Our target was the CRISPR type I-E protein CasB/Cse2 from Variovorax: MTPPNPSLSAANIVVSAIFALKASRNPEYFRLRRGSEALHAMFEPTFPQTRQALSAAGHRVRDENLACALLLLPHVGQGKASLGQALGDKKHPYSALRFQQLVTAEGPEELFTHVHRAIRFVEGQVSPFSIADLALNWTEGYADVLRKRLVADYHSVKLTAA

We began with this nanobody, numbered sequentially along its chain: QVQLQESGGGLEQPGGSLRLSCATSGVTYTILVIGWYRQAPGKQRELVATFGAVLGANYADFVEGRFTISRDNAKNTVYLQMNGLRPEDTAVYYCHAFASDPGDYSFDEYWGQGTQVTVSS

In silico complex, binder last:
Amino acid sequence: MTPPNPSLSAANIVVSAIFALKASRNPEYFRLRRGSEALHAMFEPTFPQTRQALSAAGHRVRDENLACALLLLPHVGQGKASLGQALGDKKHPYSALRFQQLVTAEGPEELFTHVHRAIRFVEGQVSPFSIADLALNWTEGYADVLRKRLVADYHSVKLTAA
Amino acid sequence: QVQLQESGGGLEQPGGSLRLSCATSGVTYTILVIGWYRQAPGKQRELVATFGAVLGANYADFVEGRFTISRDNAKNTVYLQMNGLRPEDTAVYYCHAFASDPGDYSFDEYWGQGTQVTVSS
């Protein structure tokens, strides 16, 4: 029997968890928004629940990357641009130095610091799926793919504005 | 784009039951959170229940265990079983969803047209 819907992506799962907390005004949402370290996310009931949902859907996500996503997403609104596109905005671009620091981050803990700052710069006006994808997949085996995408998006938005 | 069609509203007596349905369509979308809101005359729209893939069902306090939200993925339909109806449950009930569009980097909110529930006093 073919399922009626495609499997949920890892980004969809994590974003749906945070938005459900926000919609219900769950205190976990506000505690995650205040957190800055992986343990802050790992102590919340949403962490094992989300980890289980990811595993059930066939996604393997490291705990520190999941924590990074759960800590960042409460700061994100309903923007449609990727992070690279939002930071490369023609009128108010993110500084090249700060962008370089973000792109060269090693590991999800350093990534959190720089992406958190970047989200504040764009006042949360960035796609939550872009943020989730970045956080969940910032690993030694894949981060360079994301770095190249960030750089291409940053320059593409800047080059297309007239 | 996502379309939400509610059905199942109507007139009922206090203590009665109704089952609301919300059929979802749009083969290229993913539902992230779906649920029910209601709006009584002269009042603001308020959350009744939500359903999400990770956290399951959540209910407003006024539900007091009388309503149950459920999902049938094979039919792309979400239900609100309403038992123990009271006159104060009289309202238009709206299906609401956060759904992602094709392309993975955007989402929007979608609302149905609403279905009237009337509980006689």
């Amino acid at each position: 029997m073919t399922p009626p819907n495609p499997s949920l992506s890892a980004a969809n799962i994590v974003v749906s968890a945070i938005f459900a907390l926000k919609a219900s005004r769950n205190p976990e949402y506000f505690r995650l928004r205040r957190g800055s370290e992986a343990l802050h996310a790992m102590f919340e009931p949403t962490f094992p629940q989300t980890r289980q949902a990811l595993s059930a859907a066939g996604h393997r996500v490291r705990d520190e990357n999941l924590a990074c996503a759960l800590l960042l997403l409460p700061h994100v609104g309903q923007g449609k641009a990727s992070l690279g596109q939002a930071l490369g905005d023609k009128k108010h671009p993110y500084s090249a130095l700060r962008f370089q620091q973000l792109v060269t981050a090693e590991g999800p803990e350093e990534l959190f610091t720089h992406v958190h700052r970047a989200i504040r710069f764009v006042e949360g006006q960035v796609s939550p799926f872009s943020i989730a994808d970045l956080a969940l997949n910032w690993t030694e085996g894949y981060a360079d793919v994301l770095r190249k995408r960030l750089v291409a998006d940053y320059h593409s938005v800047k080059l297309t504005a007239a | 784009q996502v379309q939400l069609q509610e059905s199942g509203g109507g007139l009922e007596q206090p203590g009665g039951s109704l089952r609301l349905s919300c059929a979802t369509s749009g083969v290229t979308y993913t539902i992230l959170v779906i649920g029910w809101y209601r709006q009584a005359p002269g009042k603001q729209r308020e959350l009744v229940a939500t359903f999400g893939a990770v956290l399951g069902a959540n209910y407003a306090d006024f539900v007091e265990g009388r309503f149950t939200i459920s999902r049938d993925n094979a039919k792309n339909t979400v239900y609100l079983q309403m038992n123990g109806l009271r006159p104060e449950d009289t309202a238009v009930y709206y299906c609401h969803a956060f759904a992602s569009d094709p392309g993975d980097y955007s989402f929007d909110e979608y609302w149905g047209q609403g279905t009237q529930v009337t509980v006689s006093s």

The site combined a target helix, running through Asn12, Ser16, Phe19 and Ala20, with a patch around Phe129 and the loop bearing Lys80. The nanobody's CDR1 and CDR2 lay mainly along that helix, while CDR3 reached the patch and loop. None of these nanobodies was made or assayed, so every structure and binding effect is a prediction. Each mutant was built on, and compared with, the best design so far, the baseline.

## Mutant 1

We started with Leu55Ile in CDR2 and Ser100Phe in CDR3. Leu55 had rested on target Ala20, Leu21 and Gln49, and Ser100 on Phe129. The pair was computed to be unfavorable. No reliable pose emerged, though a phenyl ring may have been too bulky for serine's place.

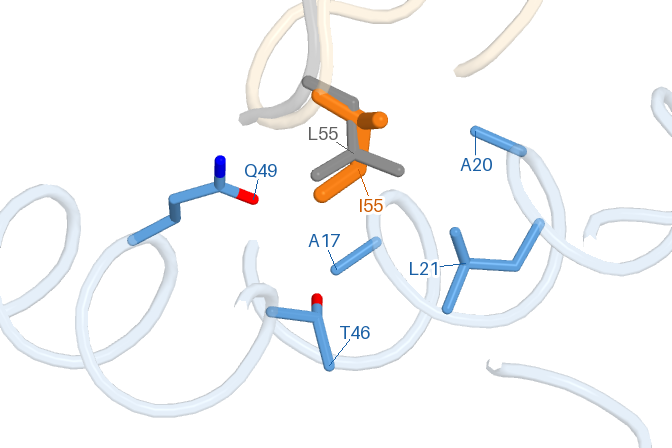
Leu55Ile near Ala20, Leu21 and Gln49, with the old side chain gray, the new one orange and target residues blue. Dashes in these pictures mark polar contacts in a single prediction; a bond that most other predictions lack is treated as absent in the text.

## Mutant 2

Next came Thr30Pro and Phe107Ser. Thr30, in CDR1, only grazed target Leu8 and Asn12, whereas Phe107, in CDR3, lay against Phe19, Gln78, Pro128 and Phe129. Predicted binding was reduced. The complex could not be modelled convincingly, perhaps because serine left that largely hydrophobic surface uncovered.

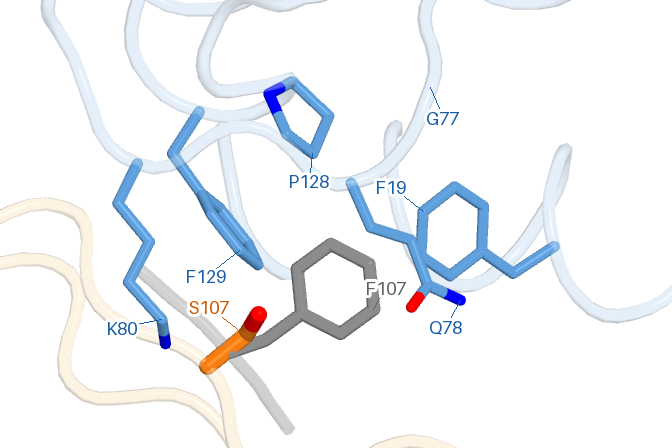
Phe107Ser near target Phe19, Pro128 and Phe129.

## Mutant 3

Phe107Lys replaced the same ring, while Ser106Thr changed its neighbor, which touched target Lys80. This mutant was inferior by the score. Its placement was uncertain; lysine plausibly suited neither the target's rings nor the nearby positive charge.

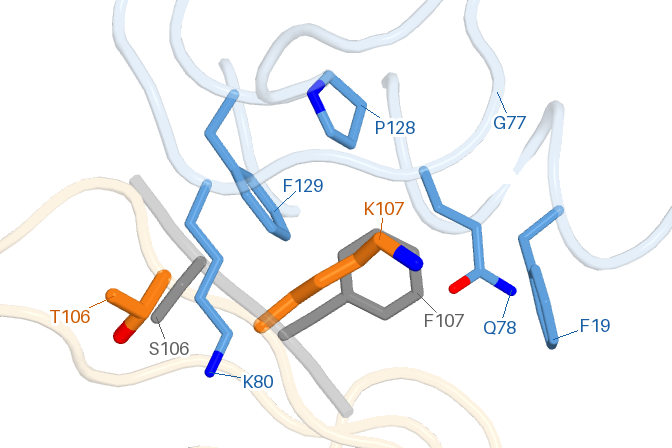
Phe107Lys and Ser106Thr near target Phe19, Lys80 and Phe129.

## Mutant 4

Leu32Thr altered a CDR1 residue nestled against target Asn12, Ser16 and Phe129, and Asp104Met a CDR3 residue without lasting contacts. Together they were expected to hurt. No dependable pose resulted, and threonine may have been too short and polar to replace leucine.

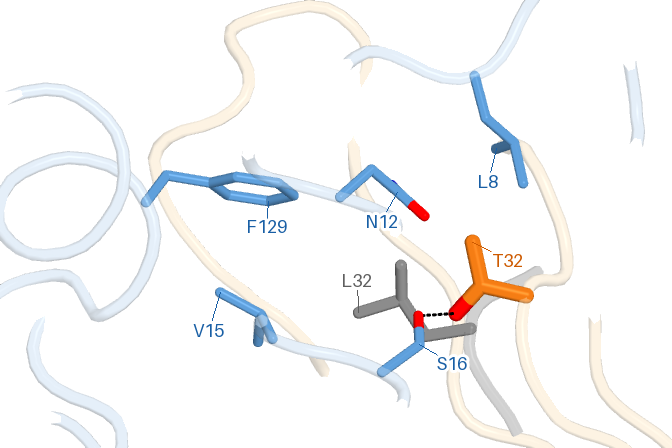
Leu32Thr near target Asn12, Ser16 and Phe129.

## Mutant 5

Phe107Tyr added a hydroxyl to the ring beside target Phe19 and Phe129, and Pro102Asn changed a CDR3 residue with no steady contact. Predicted binding was improved, and both substitutions entered the baseline. Tyr107 kept all the ring's contacts and hydrogen-bonded to the backbone of target Gly77, while binder Leu32 reached Phe19. Asn102 found no stable partner, making tyrosine the likelier contributor.

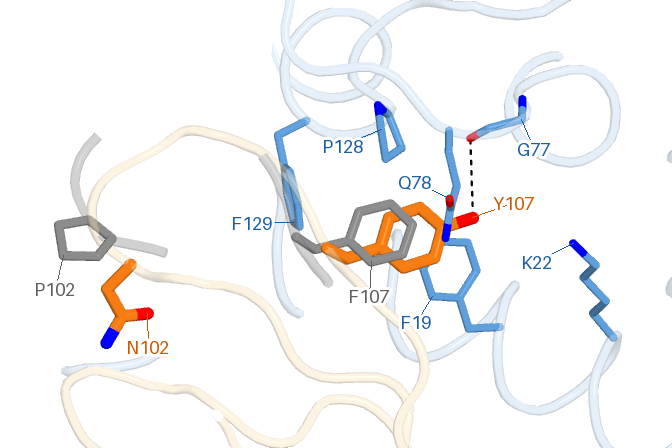
Phe107Tyr and Pro102Asn, with target Phe19, Gly77 and Phe129.

## Mutant 6

Phe98Leu and Ser106Gln both fell in CDR3, where Phe98 had touched target Phe19 and Ser106 had touched Lys80. They were computed to be strongly unfavorable. Without a trustworthy pose, we could only suspect that losing contact between aromatic rings mattered.

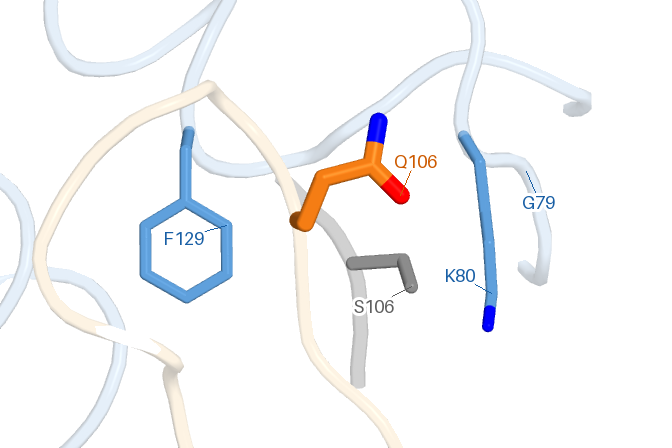
Ser106Gln near target Gly79, Lys80 and Phe129.

## Mutant 7

Val33Ile enlarged a CDR1 side chain lying on target Phe19 and Ala20, and Ala53Pro changed a CDR2 residue without steady contacts. The mutant was superior by the score and became the baseline. Ile33 now met Ser16 and Ala20, and Pro53 met Leu8 and Ser16, although binder Tyr107 lost Gln78. The added carbon probably fitted the helix more closely, and proline may have stiffened its loop.

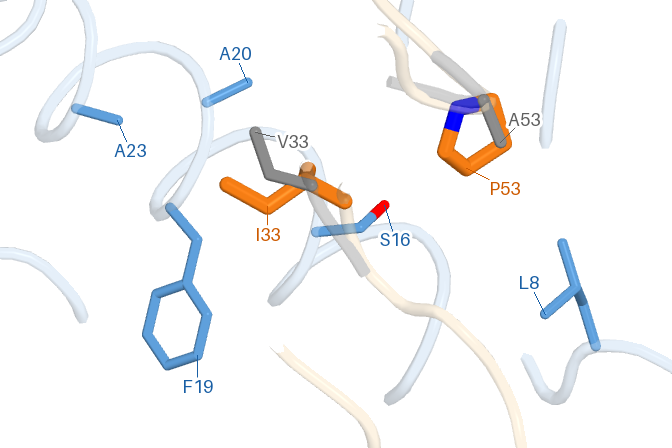
Val33Ile and Ala53Pro near target Leu8, Ser16 and Ala20.

## Mutant 8

Tyr107Phe removed the hydroxyl from a ring then contacting target Phe19, Pro128 and Phe129. Alongside it, Thr28Val changed a CDR1 residue that brushed Thr2. Predicted binding was reduced. Phe107 kept Phe129, touched Asn12 and made a backbone hydrogen bond to Lys80, but left Phe19 and Pro128; Val28 held no contact. Together with mutant 5, this suggested that the hydroxyl helped seat the ring.

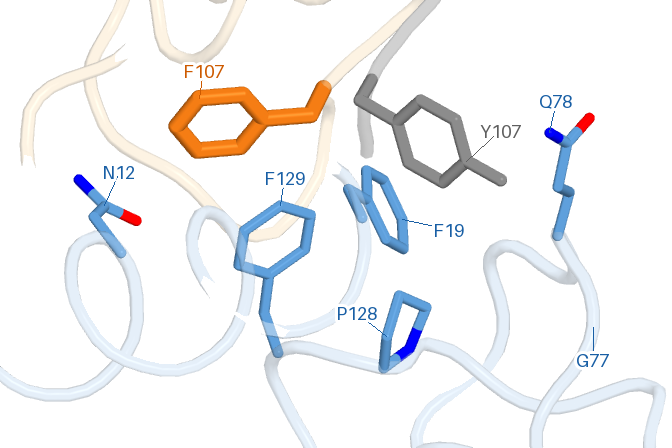
Tyr107Phe near target Asn12, Phe19, Pro128 and Phe129.

## Mutant 9

Here we had Tyr29Asn, Asn102Asp and Tyr105Phe. Tyr29, in CDR1, skimmed target Asn5 and Pro6, and Asn102 skimmed Pro6. Tyr105, in CDR3, covered Ser82, Ser127, Phe129 and Ser130 and hydrogen-bonded to Asp133.

The combination was computed to be favorable, and all three were carried forward. Asp102 hydrogen-bonded to target Asn12, Phe105 retained most of the packing without the Asp133 bond, and Asn29 had no steady partner. Binder Leu47, Asn58 and His96 gained contacts with target Ala23, Ser24 and Phe19, respectively, while a few others lapsed. The new hydrogen bonds may have outweighed the losses.

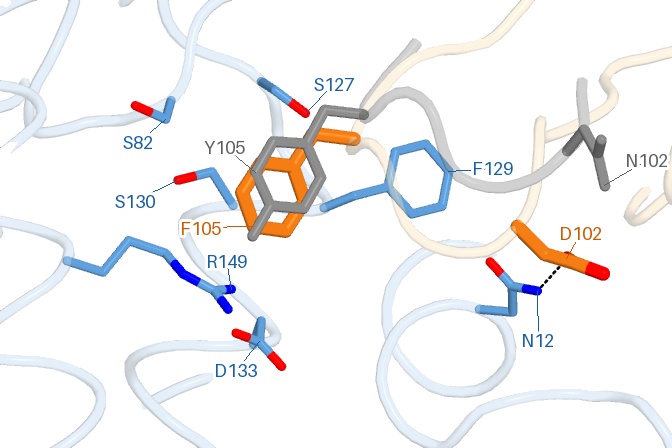
Tyr105Phe and Asn102Asp near target Asn12, Phe129 and Asp133.

## Mutant 10

Back in CDR1, Thr30Gly removed a side chain at the fringe of target Leu8 and Asn12, and Leu32Tyr enlarged one against Asn12 and Phe129. This was expected to hurt badly. No clear pose formed; tyrosine may have crowded the site, or glycine loosened the loop.

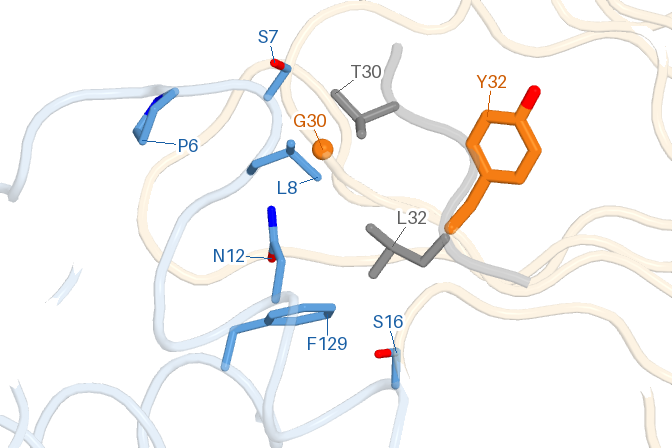
Leu32Tyr and Thr30Gly near target Leu8, Asn12 and Phe129.

## Mutant 11

Leu32Tyr appeared again, with Asp102Glu and Phe105Gln. Leu32 and Asp102 both engaged target Asn12, and Phe105 covered the Phe129 patch. The mutant was far inferior by the score. Its pose was unresolved, but two hydrophobic contacts and a hydrogen bond had been put at risk together.

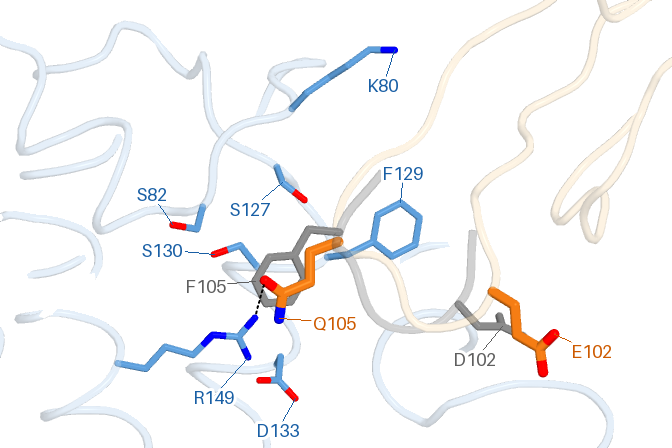
Phe105Gln and Asp102Glu, with target Ser127, Phe129 and Asp133.

## Mutant 12

Leu32Phe came with Phe98His. Leu32 touched target Asn12 and Phe129, while Phe98 now spanned Val15, Phe19 and Phe129. Predicted binding was reduced. Phe32 additionally reached Leu8, Ser16 and Phe19, but His98 kept only Phe19, and binder Ile33 and His96 lost that ring. The larger residue may have displaced its neighbors, or histidine may have been too polar for this hydrophobic cluster.

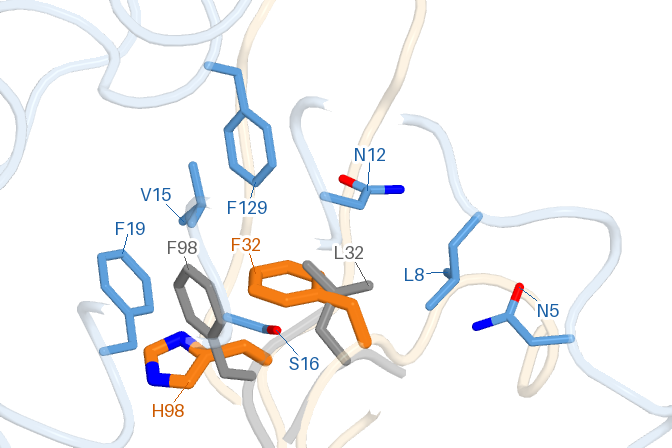
Leu32Phe and Phe98His near target Val15, Phe19 and Phe129.

## Mutant 13

Leu55Gln replaced the leucine on target Ala20 and Leu21, and Asp108Ile removed a CDR3 salt bridge to Lys80. Predicted binding was essentially unchanged, so the baseline stayed. Gln55 lay against Ala17 and hydrogen-bonded to its backbone, Ile108 made no steady contact, and binder Asn58 and Asp102 lost their hydrogen bonds. Gains and losses may have cancelled.

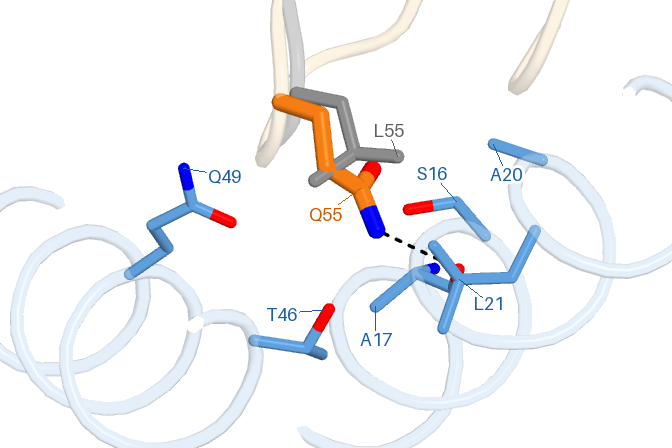
Leu55Gln near target Ala17, Ala20 and Leu21.

## Mutant 14

Leu55Ser shortened that same leucine, and Phe105His changed the ring over target Ser82, Phe129, Ser130 and Asp133. The pair was computed to be markedly unfavorable. Ser55 merely grazed Gln49. His105 kept Phe129, Ser130 and the backbone hydrogen bond to Ser127, but lost Ser82 and Asp133. Both smaller, more polar residues probably covered too little surface.

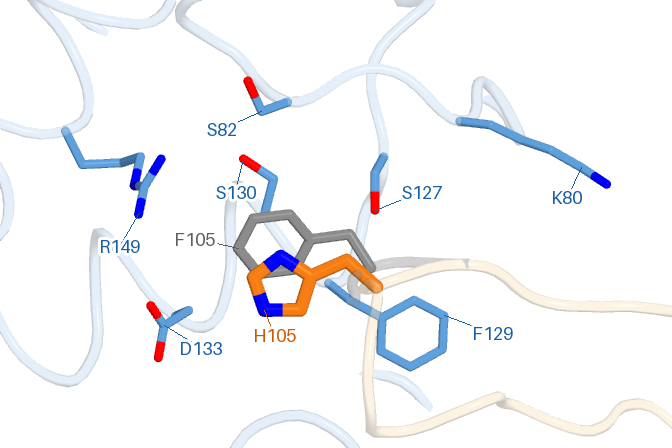
Phe105His near target Ser82, Phe129 and Asp133.

## Mutant 15

Phe105Tyr returned a hydroxyl to the ring on the target's Phe129 patch, and Ser106Asp put a charge on a residue by then lacking steady contacts. The pair was expected to help and joined the baseline. Tyr105 preserved the packing and added hydrogen bonds to target Asp133 and Arg149, while Asp106 formed a salt bridge with Lys80. Both appeared to gain polar partners without sacrificing hydrophobic contact.

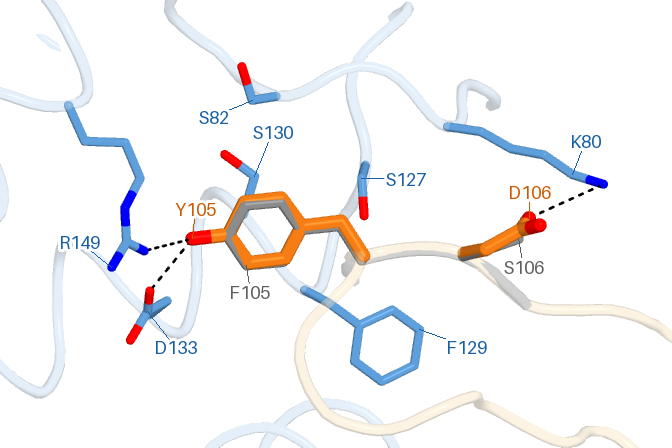
Phe105Tyr and Ser106Asp near target Lys80, Asp133 and Arg149.

## Mutant 16

We then saw Asn29Arg, Leu55Val and Asp102Asn. Asn29 had no stable contact, Leu55 sat on target Ala20 and Leu21, and Asp102 hydrogen-bonded to Asn12. This mutant was inferior by the score. Arg29 found no partner, Val55 just brushed Gln49, and Asn102 only skimmed Ser7 and Asn12. Binder Asn58 also lost its bonds to target Ala20 and Ser24, suggesting a looser hold along the helix.

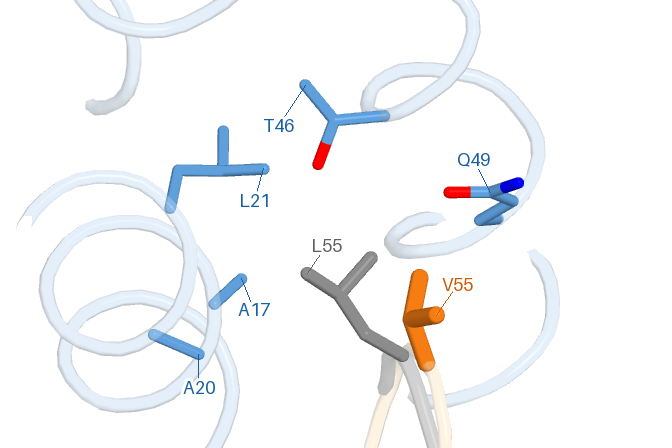
Leu55Val near target Ala20, Leu21 and Gln49.

## Mutant 17

Leu55Val, at the contact with target Ala20 and Leu21, was now paired with Gly52Ser, at a CDR2 position without steady contacts. Predicted binding was about unchanged, and neither was kept. Ser52 hydrogen-bonded to target Ser16 and Val55 settled on Ala17 and Gln49, but binder Pro53 lost Leu8 and Ser16. The loop seemed to trade one set of contacts for another.

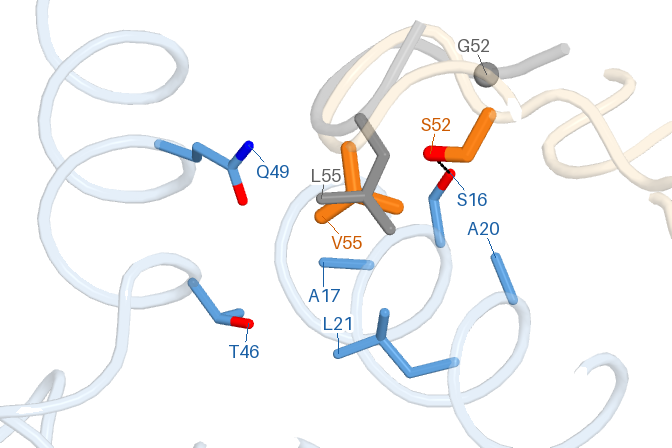
Leu55Val and Gly52Ser near target Ser16, Ala17 and Gln49.

## What the predictions favored

The best design was mutant 15: QVQLQESGGGLEQPGGSLRLSCATSGVTNTILIIGWYRQAPGKQRELVATFGPVLGANYADFVEGRFTISRDNAKNTVYLQMNGLRPEDTAVYYCHAFASDDGDYDYDEYWGQGTQVTVSS

It differed from the start by Tyr29Asn, Val33Ile, Ala53Pro, Pro102Asp, Ser106Asp and Phe107Tyr. It was far superior by the score, with a confidently modelled interface.

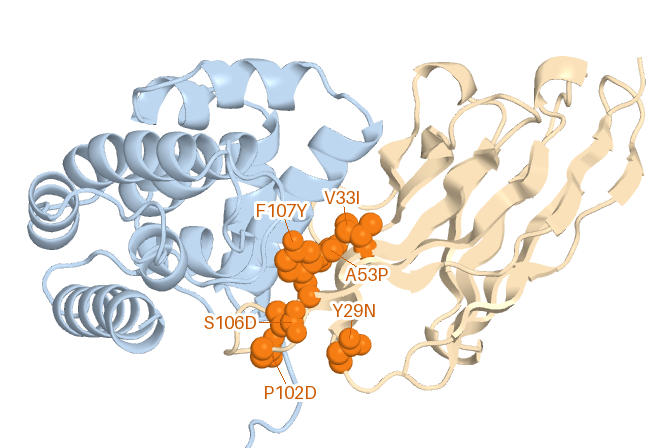
The final complex, with the target pale blue, the binder pale orange and side chains differing from the start as orange spheres.

Substitutions always came in groups, so preferences at single positions remained inferences. Around target Phe19 and Phe129, the predictions favored aromatic rings: phenylalanine at binder position 98, and tyrosines at 105 and 107, which could also hydrogen-bond to Asp133, Arg149 and the Lys80 loop. Along the helix they favored aliphatic packing from Leu32, Ile33, Pro53, Val54 and Leu55, although 55 tolerated glutamine or valine in some combinations. Target Asn12 was best served by an aspartate at 102, beside Ser100, and Lys80 by aspartates at 106 and 108, though the latter seemed dispensable.

The predictions argued against threonine or an aromatic ring at 32, a bulky residue at 100, serine at 55, and trading the rings at 98, 105 or 107 for smaller, more polar or positively charged side chains.